The binder covers a largely nonpolar surface on a bacterial short-chain dehydrogenase: one face of a helix rich in alanine and valine, the extended N-terminal segment beside it, and a nearby tryptophan, with charged residues around the rim.

Target sequence: MVNLASIAGLRPTAQVIPYAASKAAIVNMTVSFARLLAPEVRVNAVAPGWMEGRWMQAALGPEYDRLMERRAQRTPLRRVATADDVAQTIVGLVADNDFVTGQTVVIDGGYSIVA

Starting design, a minibinder of 79 residues: MKKKELIKKIAELIEKAQEEFGDDVQLLTIMVRKVGDEYSPVIEVQVASKKVKKKMVKVINEVFPDLNVSEEDVESDDN

The predicted pose of the binder on its target:
């Protein structure tokens, strides 16, 4: 069994319209491929929220520590995601969860449900 | 490879893609073949340009040396 997972939006900022349009396209592709490739192949996507990393440090500059701390405080799970958090979810969708297909999993510690 | 190694490799790929490309990666698709407790990943990437494509091929081969990905295996908008 081959499981397709894709990472949408490695962007550091939520640009409402362009980001939302790109995300909607990936969600629609995920559903379409999940329908077309079932039952042999499961197709899911992941949508990361804010992430730690050197790229985010460069993007935020001297404000990095302060802004990331505020994001963590507003996040229900009280931290910003790492690449390991995203990778664990991807592998969980691929290796386990055999009854999950056509879904987009948001990996943001709950940030989007309170912000 | 084993599940824990796969997690580590995917995390490394995400970190390097974020560092090198930021918004230039449009789509990263990870397909995995599972046989028992062994995992064989296949990486497919869509990027904005041929310049990003060359860098991305290099990054993928650094993280997954056994895949031997070439520029023809990566799609870009300006092909």
């Amino acid at each position: 069994m081959v499981n397709l997972a894709s990472i949408a939006g490695l962007r550091p900022t939520a640009q409402v319209i362009p980001y939302a349009a790109s995300k909607a396209a990936i969600v629609n592709m995920t559903v379409s491929f999940a329908r077309l490739l079932a039952p042999e192949v499961r197709v899911n996507a992941v949508a990361p929220g804010w992430m730690e990393g050197r790229w985010m440090q460069a993007a935020l500059g001297p404000e990095y520590d302060r802004l990331m701390e505020r994001r963590a405080q507003r996040t229900p799970l009280r931290r910003v995601a790492t690449a390991d958090d995203v990778a664990q979810t991807i592998v969980g969708l691929v290796a386990d969860n055999d009854f999950v297909t056509g879904q987009t999993v948001v990996i943001d510690g709950g940030y989007s449900i309170v912000a | 490879m084993k599940k824990k190694e796969l997690i580590k490799k995917i995390a490394e790929l995400i970190e390097k893609a974020q560092e090198e490309f930021g918004d230039d990666v449009q789509l990263l698709t990870i397909m995995v073949r599972k046989v028992g407790d062994e995992y064989s990943p296949v990486i497919e990437v869509q990027v904005a340009s041929k310049k990003v494509k060359k860098k991305m091929v290099k990054v993928i081969n650094e993280v997954f040396p056994d895949l031997n990905v070439s520029e023809e295996d990566v799609e870009s908008d300006d092909n």

All structures and outcomes described here are predictions from a structural model, and none has been verified by experiment.

The binder's first helix lays L6, I7, I10, A11 and I14 along the target helix from A83 to V91, while its first strand runs near the target's N-terminal segment. Each step edits the working design, the best so far. Residues belong to the binder unless marked as the target's.

The first step makes L28V and V32N in the first strand, where L28 grazes target A5 and S6 and V32 rests on target V94. The result is a predicted loss. V28 skims target L4 and I7, N32 stays on target V94, and the binder shifts, losing contacts made by D23 and K34. A polar amide against valine may be costly, though the edits cannot be separated.

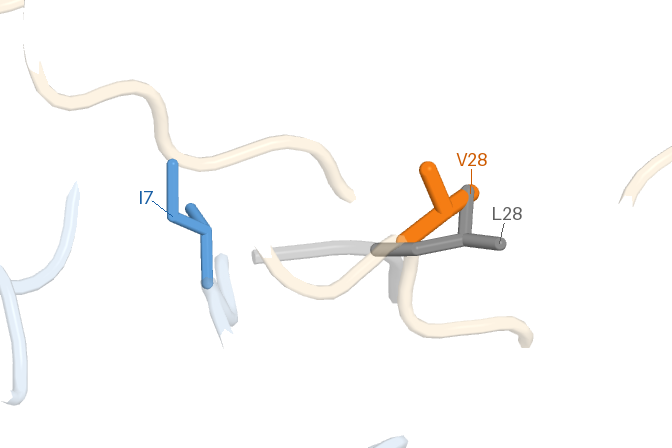
L28V near target I7, with the old side chain gray, the new one orange and the target's residues blue. Here and below, any dashes link polar atoms that lie close in one sampled model; the text counts only contacts that most of the models share.

Step two pairs L6V with L28R, shortening a leucine that lies on target V91 and putting a charge near target A5 and S6. The variant underperforms in silico. V6 still reaches target V91, but R28 only brushes target N3, L4 and M29. L27 gains target L4, while D23 and K34 again lose their contacts. Arginine probably suffers from having no acidic partner here.

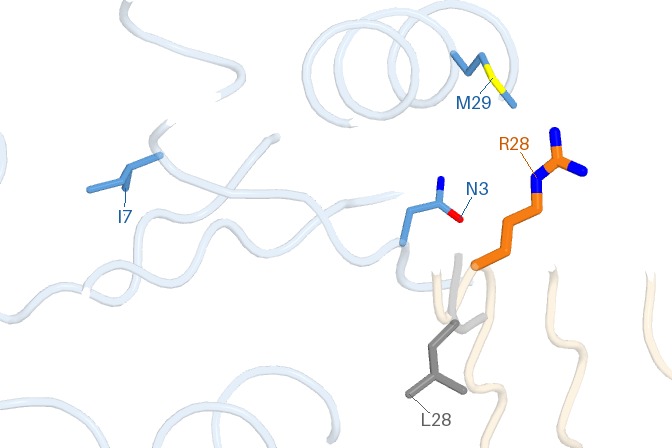
L28R with target N3, I7 and M29.

Next come L27Y and L28I, at leucines that lightly touch target S6 and M29, and target A5 and S6, respectively. The prediction is essentially level, and the starting design stays. Y27 now leans on target M29 and I28 on target I7, so these hydrophobic replacements seem tolerated, although closer contact brings no evident benefit.

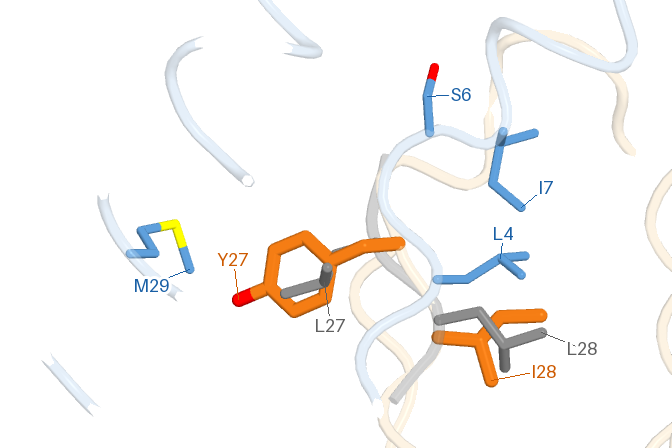
L27Y and L28I with target L4, S6, I7 and M29.

Step four combines Q18W, D23V, M31Q and Y39V. Beforehand, Q18 meets target W55, D23 target R11 and Y39 target A95, while M31 grazes target V2 and N3. The combination comes out behind in the prediction. W18 spans target M51 and W55 and Q31 finds target M1, but V23 and V39 scarcely reach the target. The weakened outer contacts may outweigh the new ones.

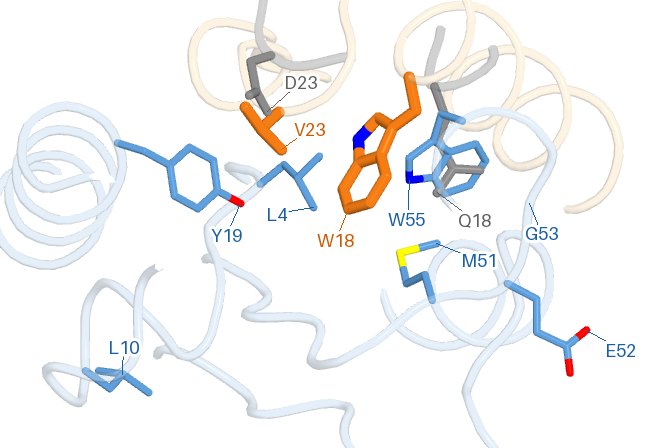
Q18W and D23V with target L10, Y19, M51 and W55.

In step five, L6V returns with I14K. L6 touches target V91, and I14 sits among target A83, V86 and A87. A large predicted loss follows, and the binder can no longer be placed reliably. Burying a lysine in that nonpolar patch is the likeliest cause, since the earlier variant carrying L6V still docks.

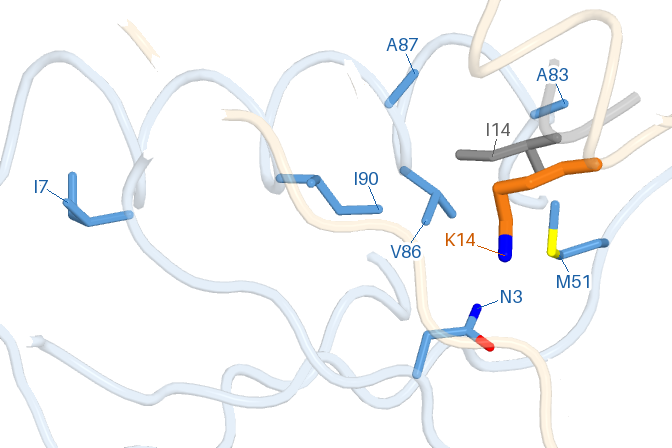
I14K with target A83, V86, A87 and I90.

A11N and Q18M then alter the helix where it meets target A83 and D84, and target W55, respectively. This pair underperforms in silico. N11 keeps the same neighbors, and M18 adds target L10 to its contact with the tryptophan. The contacts do not explain the loss, though asparagine is generally less favorable than alanine in a helix.

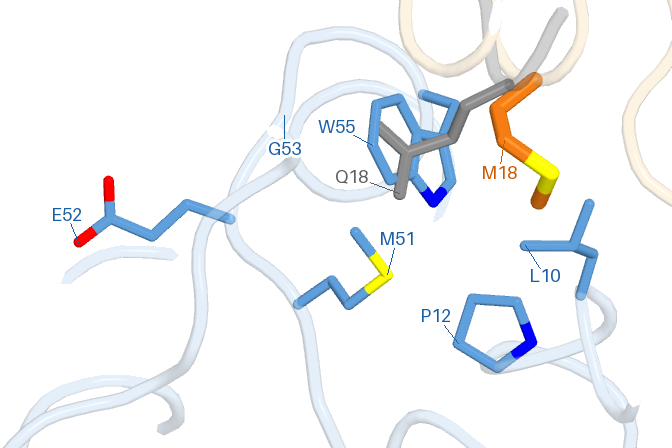
Q18M with target L10, P12, M51 and W55.

Step seven revisits those two sites with A11R and Q18Y, adding T29L and M31A where the strand skims target V2, N3 and L4. The outcome is a predicted loss. R11 forms a salt bridge with target D84 and Y18 covers target M51 and W55, but the binder shifts, L29 and A31 hold no lasting contact, and D23 leaves target R11. The new helix contacts apparently fail to compensate.

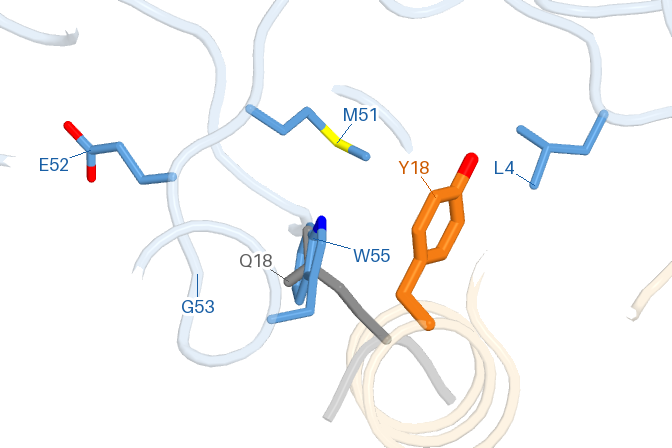
Q18Y with target M51, E52, G53 and W55.

Step eight makes Q26H and V45A. Q26 only brushes target I26, and V45, in the second strand, has no consistent target contact. The variant comes out far ahead in the prediction and becomes the working design. H26 and A45 touch the target no more than their predecessors, so their contacts leave the gain unexplained. One or both may change how the sheet sits, since T29 and M31 now engage the target's N-terminus more closely.

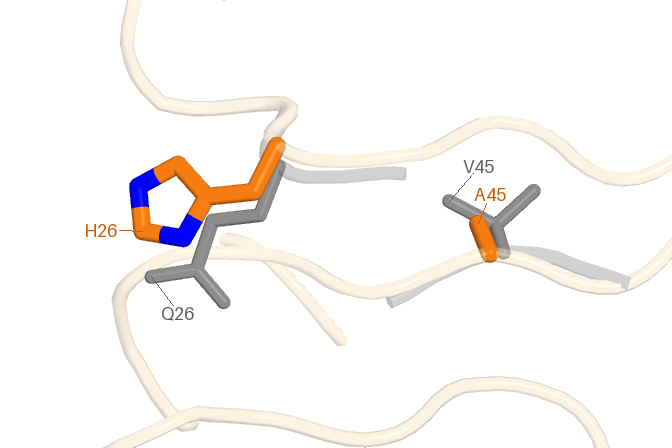
Q26H and V45A, with no target residue near enough to be drawn.

D23E and T29I follow. In the working design, D23 lies against target R11 and P12 and hydrogen-bonds to that arginine's backbone, while T29 touches target M1 and hydrogen-bonds to target N3. The edits bring a predicted loss. E23 merely grazes target R11 and W55, and I29 target L4 and A5. Both hydrogen bonds vanish, plausibly because glutamate is too long and isoleucine lacks a hydroxyl.

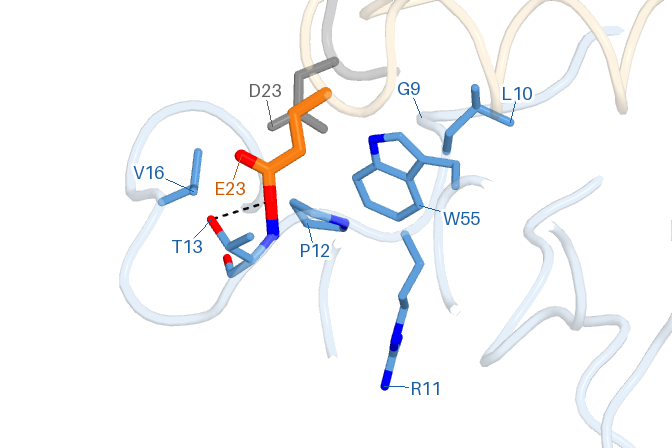
D23E with target L10, R11, P12 and W55.

Step ten introduces Q18L, M31L, K34R and V35E. Q18 contacts target L10 and W55, M31 rests on target M1, K34 hydrogen-bonds to the backbone of target A95, and V35 has no regular partner. The set outperforms the working design in silico, and all four edits are carried forward. L18 adds target M51, while the other positions keep their contacts unchanged. Leucine's fit to this nonpolar cluster is a reasonable explanation, but no variant isolates it.

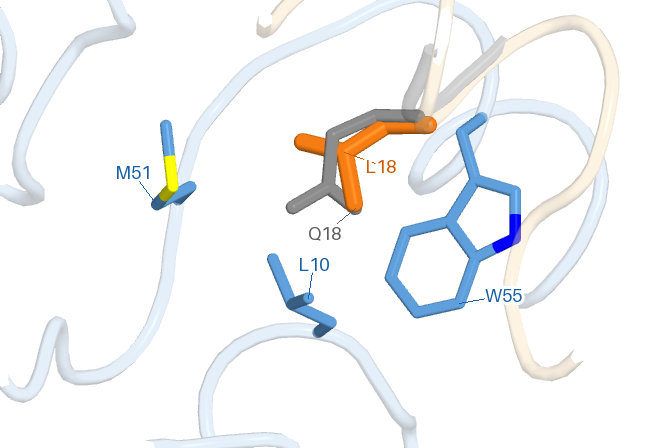
Q18L with target L10, M51 and W55.

Step eleven edits the helix with K3Q, L6F, A11I and E19P. K3 and E19 form salt bridges with target D96 and R54, K3 and L6 lie on target V91, and A11 faces target A83. The variant falls far behind in the prediction, with no dependable binding arrangement. Removing both charges, crowding the helix face and introducing a helix-breaking proline could each contribute.

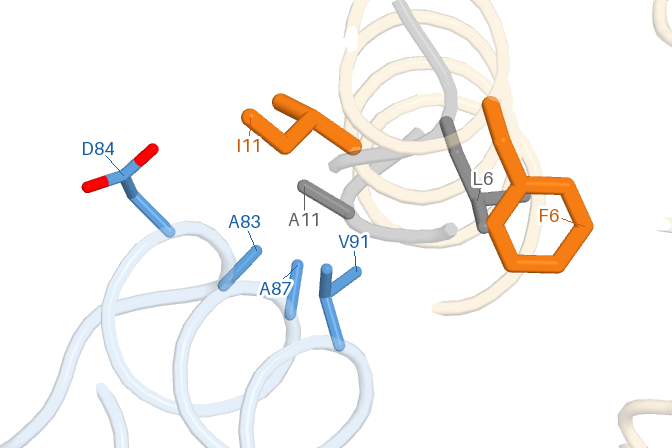
A11I and L6F with target A83, D84, A87 and V91.

L18Y and V25I come next, replacing the leucine on target L10, M51 and W55 and a loop valine with no stable target contact. Together they underperform in silico. Y18 keeps target M51 and W55 but loses target L10, and I25 remains unengaged, although I14 gains target M51 and A87. The rigid ring may fit this cluster less well than leucine.

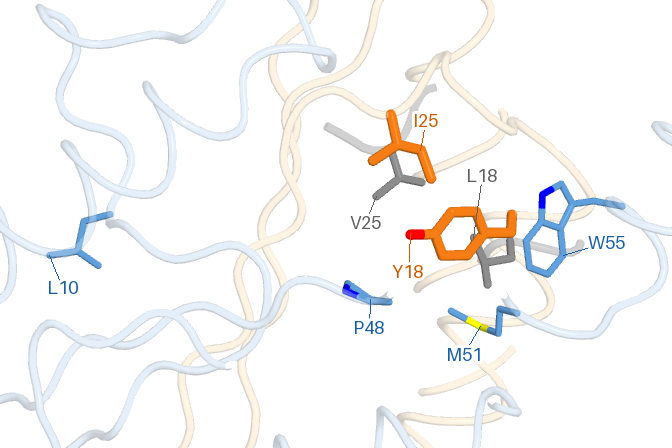
L18Y and V25I with target L10, P48, M51 and W55.

Step thirteen repeats L18Y in the same cluster with E19K, reversing the charge that pairs with target R54. This gives a predicted loss. Y18 again misses target L10, K19 sits close to the positive target R54, and the binder shifts. Repulsion in place of a salt bridge is a likely contributor.

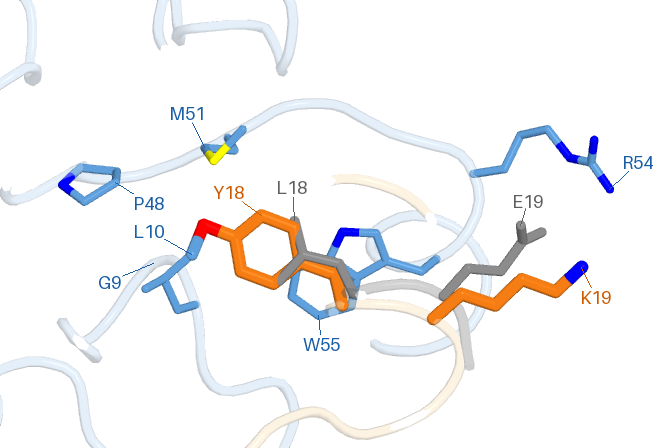
L18Y and E19K with target L10, M51, R54 and W55.

Step fourteen makes K3R, L28D, L31Y and Y39T. K3 pairs with target D96, L28 now lies on target L4 and shares a backbone hydrogen bond with it, L31 touches target M1, and Y39 meets target A95. The variant underperforms badly in silico. R3 preserves its salt bridge, but D28 pairs with target R11, Y31 takes over target L4, and T39 loses contact. As the binder shifts, I30 leaves target I90 and L18 leaves target M51, suggesting that the new salt bridge cannot replace the lost strand pairing and nonpolar packing.

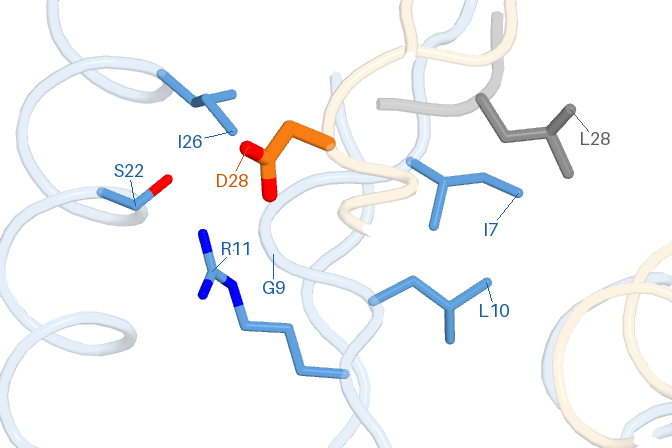
L28D with target I7, R11, S22 and I26, the old binder overlaid on the new pose.

Step fifteen combines L18I, E19Q, G22V and L28Q. L18 occupies target L10, M51 and W55, E19 pairs with target R54, G22 has no steady partner, and L28 lies on target L4. The predicted loss is large. I18 moves to target L4, V22 takes target W55, and Q19 trades the salt bridge for a hydrogen bond to the backbone of target E52. Q28 retains the leucine's contacts, so the rearranged helix end seems the likelier cause.

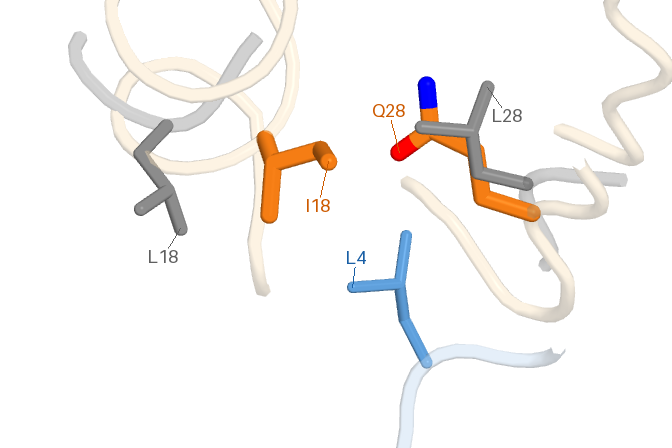
L18I and L28Q with target L4, the old binder overlaid on the new pose.

Step sixteen makes F21L in the first helix and E75S in the third strand, where neither residue consistently touches the target. The pair comes out ahead in the prediction and is kept. L21 and S75 also make no lasting contact, while the binder shifts and L18 loses target M51. The contacts offer no explanation, and the effect may be indirect.

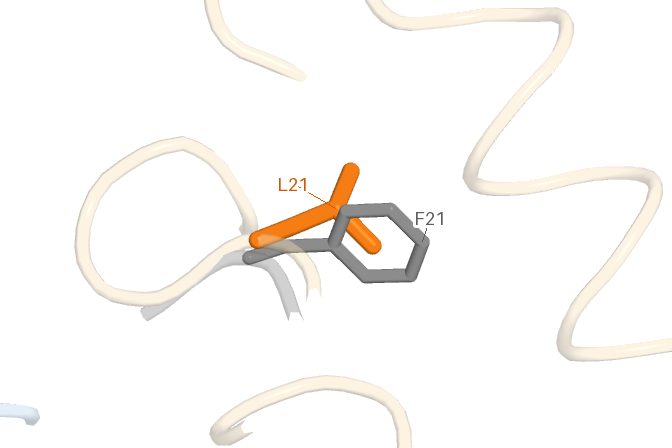
F21L, with no target residue near enough to be drawn.

This design is the best overall. It carries Q18L, F21L, Q26H, M31L, K34R, V35E, V45A and E75S, far outperforms the start in silico, and has a confidently predicted interface.

Final design: MKKKELIKKIAELIEKALEELGDDVHLLTILVRREGDEYSPVIEAQVASKKVKKKMVKVINEVFPDLNVSEEDVSSDDN

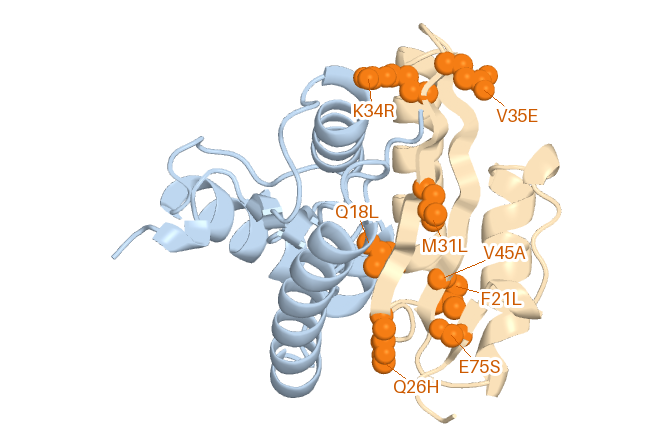
The final complex, with the target pale blue, the binder pale orange and side chains that differ from the start as orange spheres.

The predictions favor a binder that offers this target a nonpolar helix face and a strand edge. On the helix, L6, I7, I10, a small A11 and I14 cover the target from A83 to V91. Leucine at position 18 meets target W55, and every variant with an aromatic residue there falls behind, though always alongside other edits. Complementary charges frame the patch: K3 and R34 pair with target D96 and D98, and E19 lies against target R54.

On the final strand, L28, I30 and V32 form backbone hydrogen bonds with target I7, A5 and N3. Their aliphatic side chains cover target I7, I90 and V94, with Y39 alongside on target V94 and A95. The predictions argue against charge at positions 14 and 28, lysine or proline at 19, and edits that give up existing hydrogen bonds, although each warning rests on combined edits. They also favor attention to residues with little or no target contact, where edits can bring large predicted gains.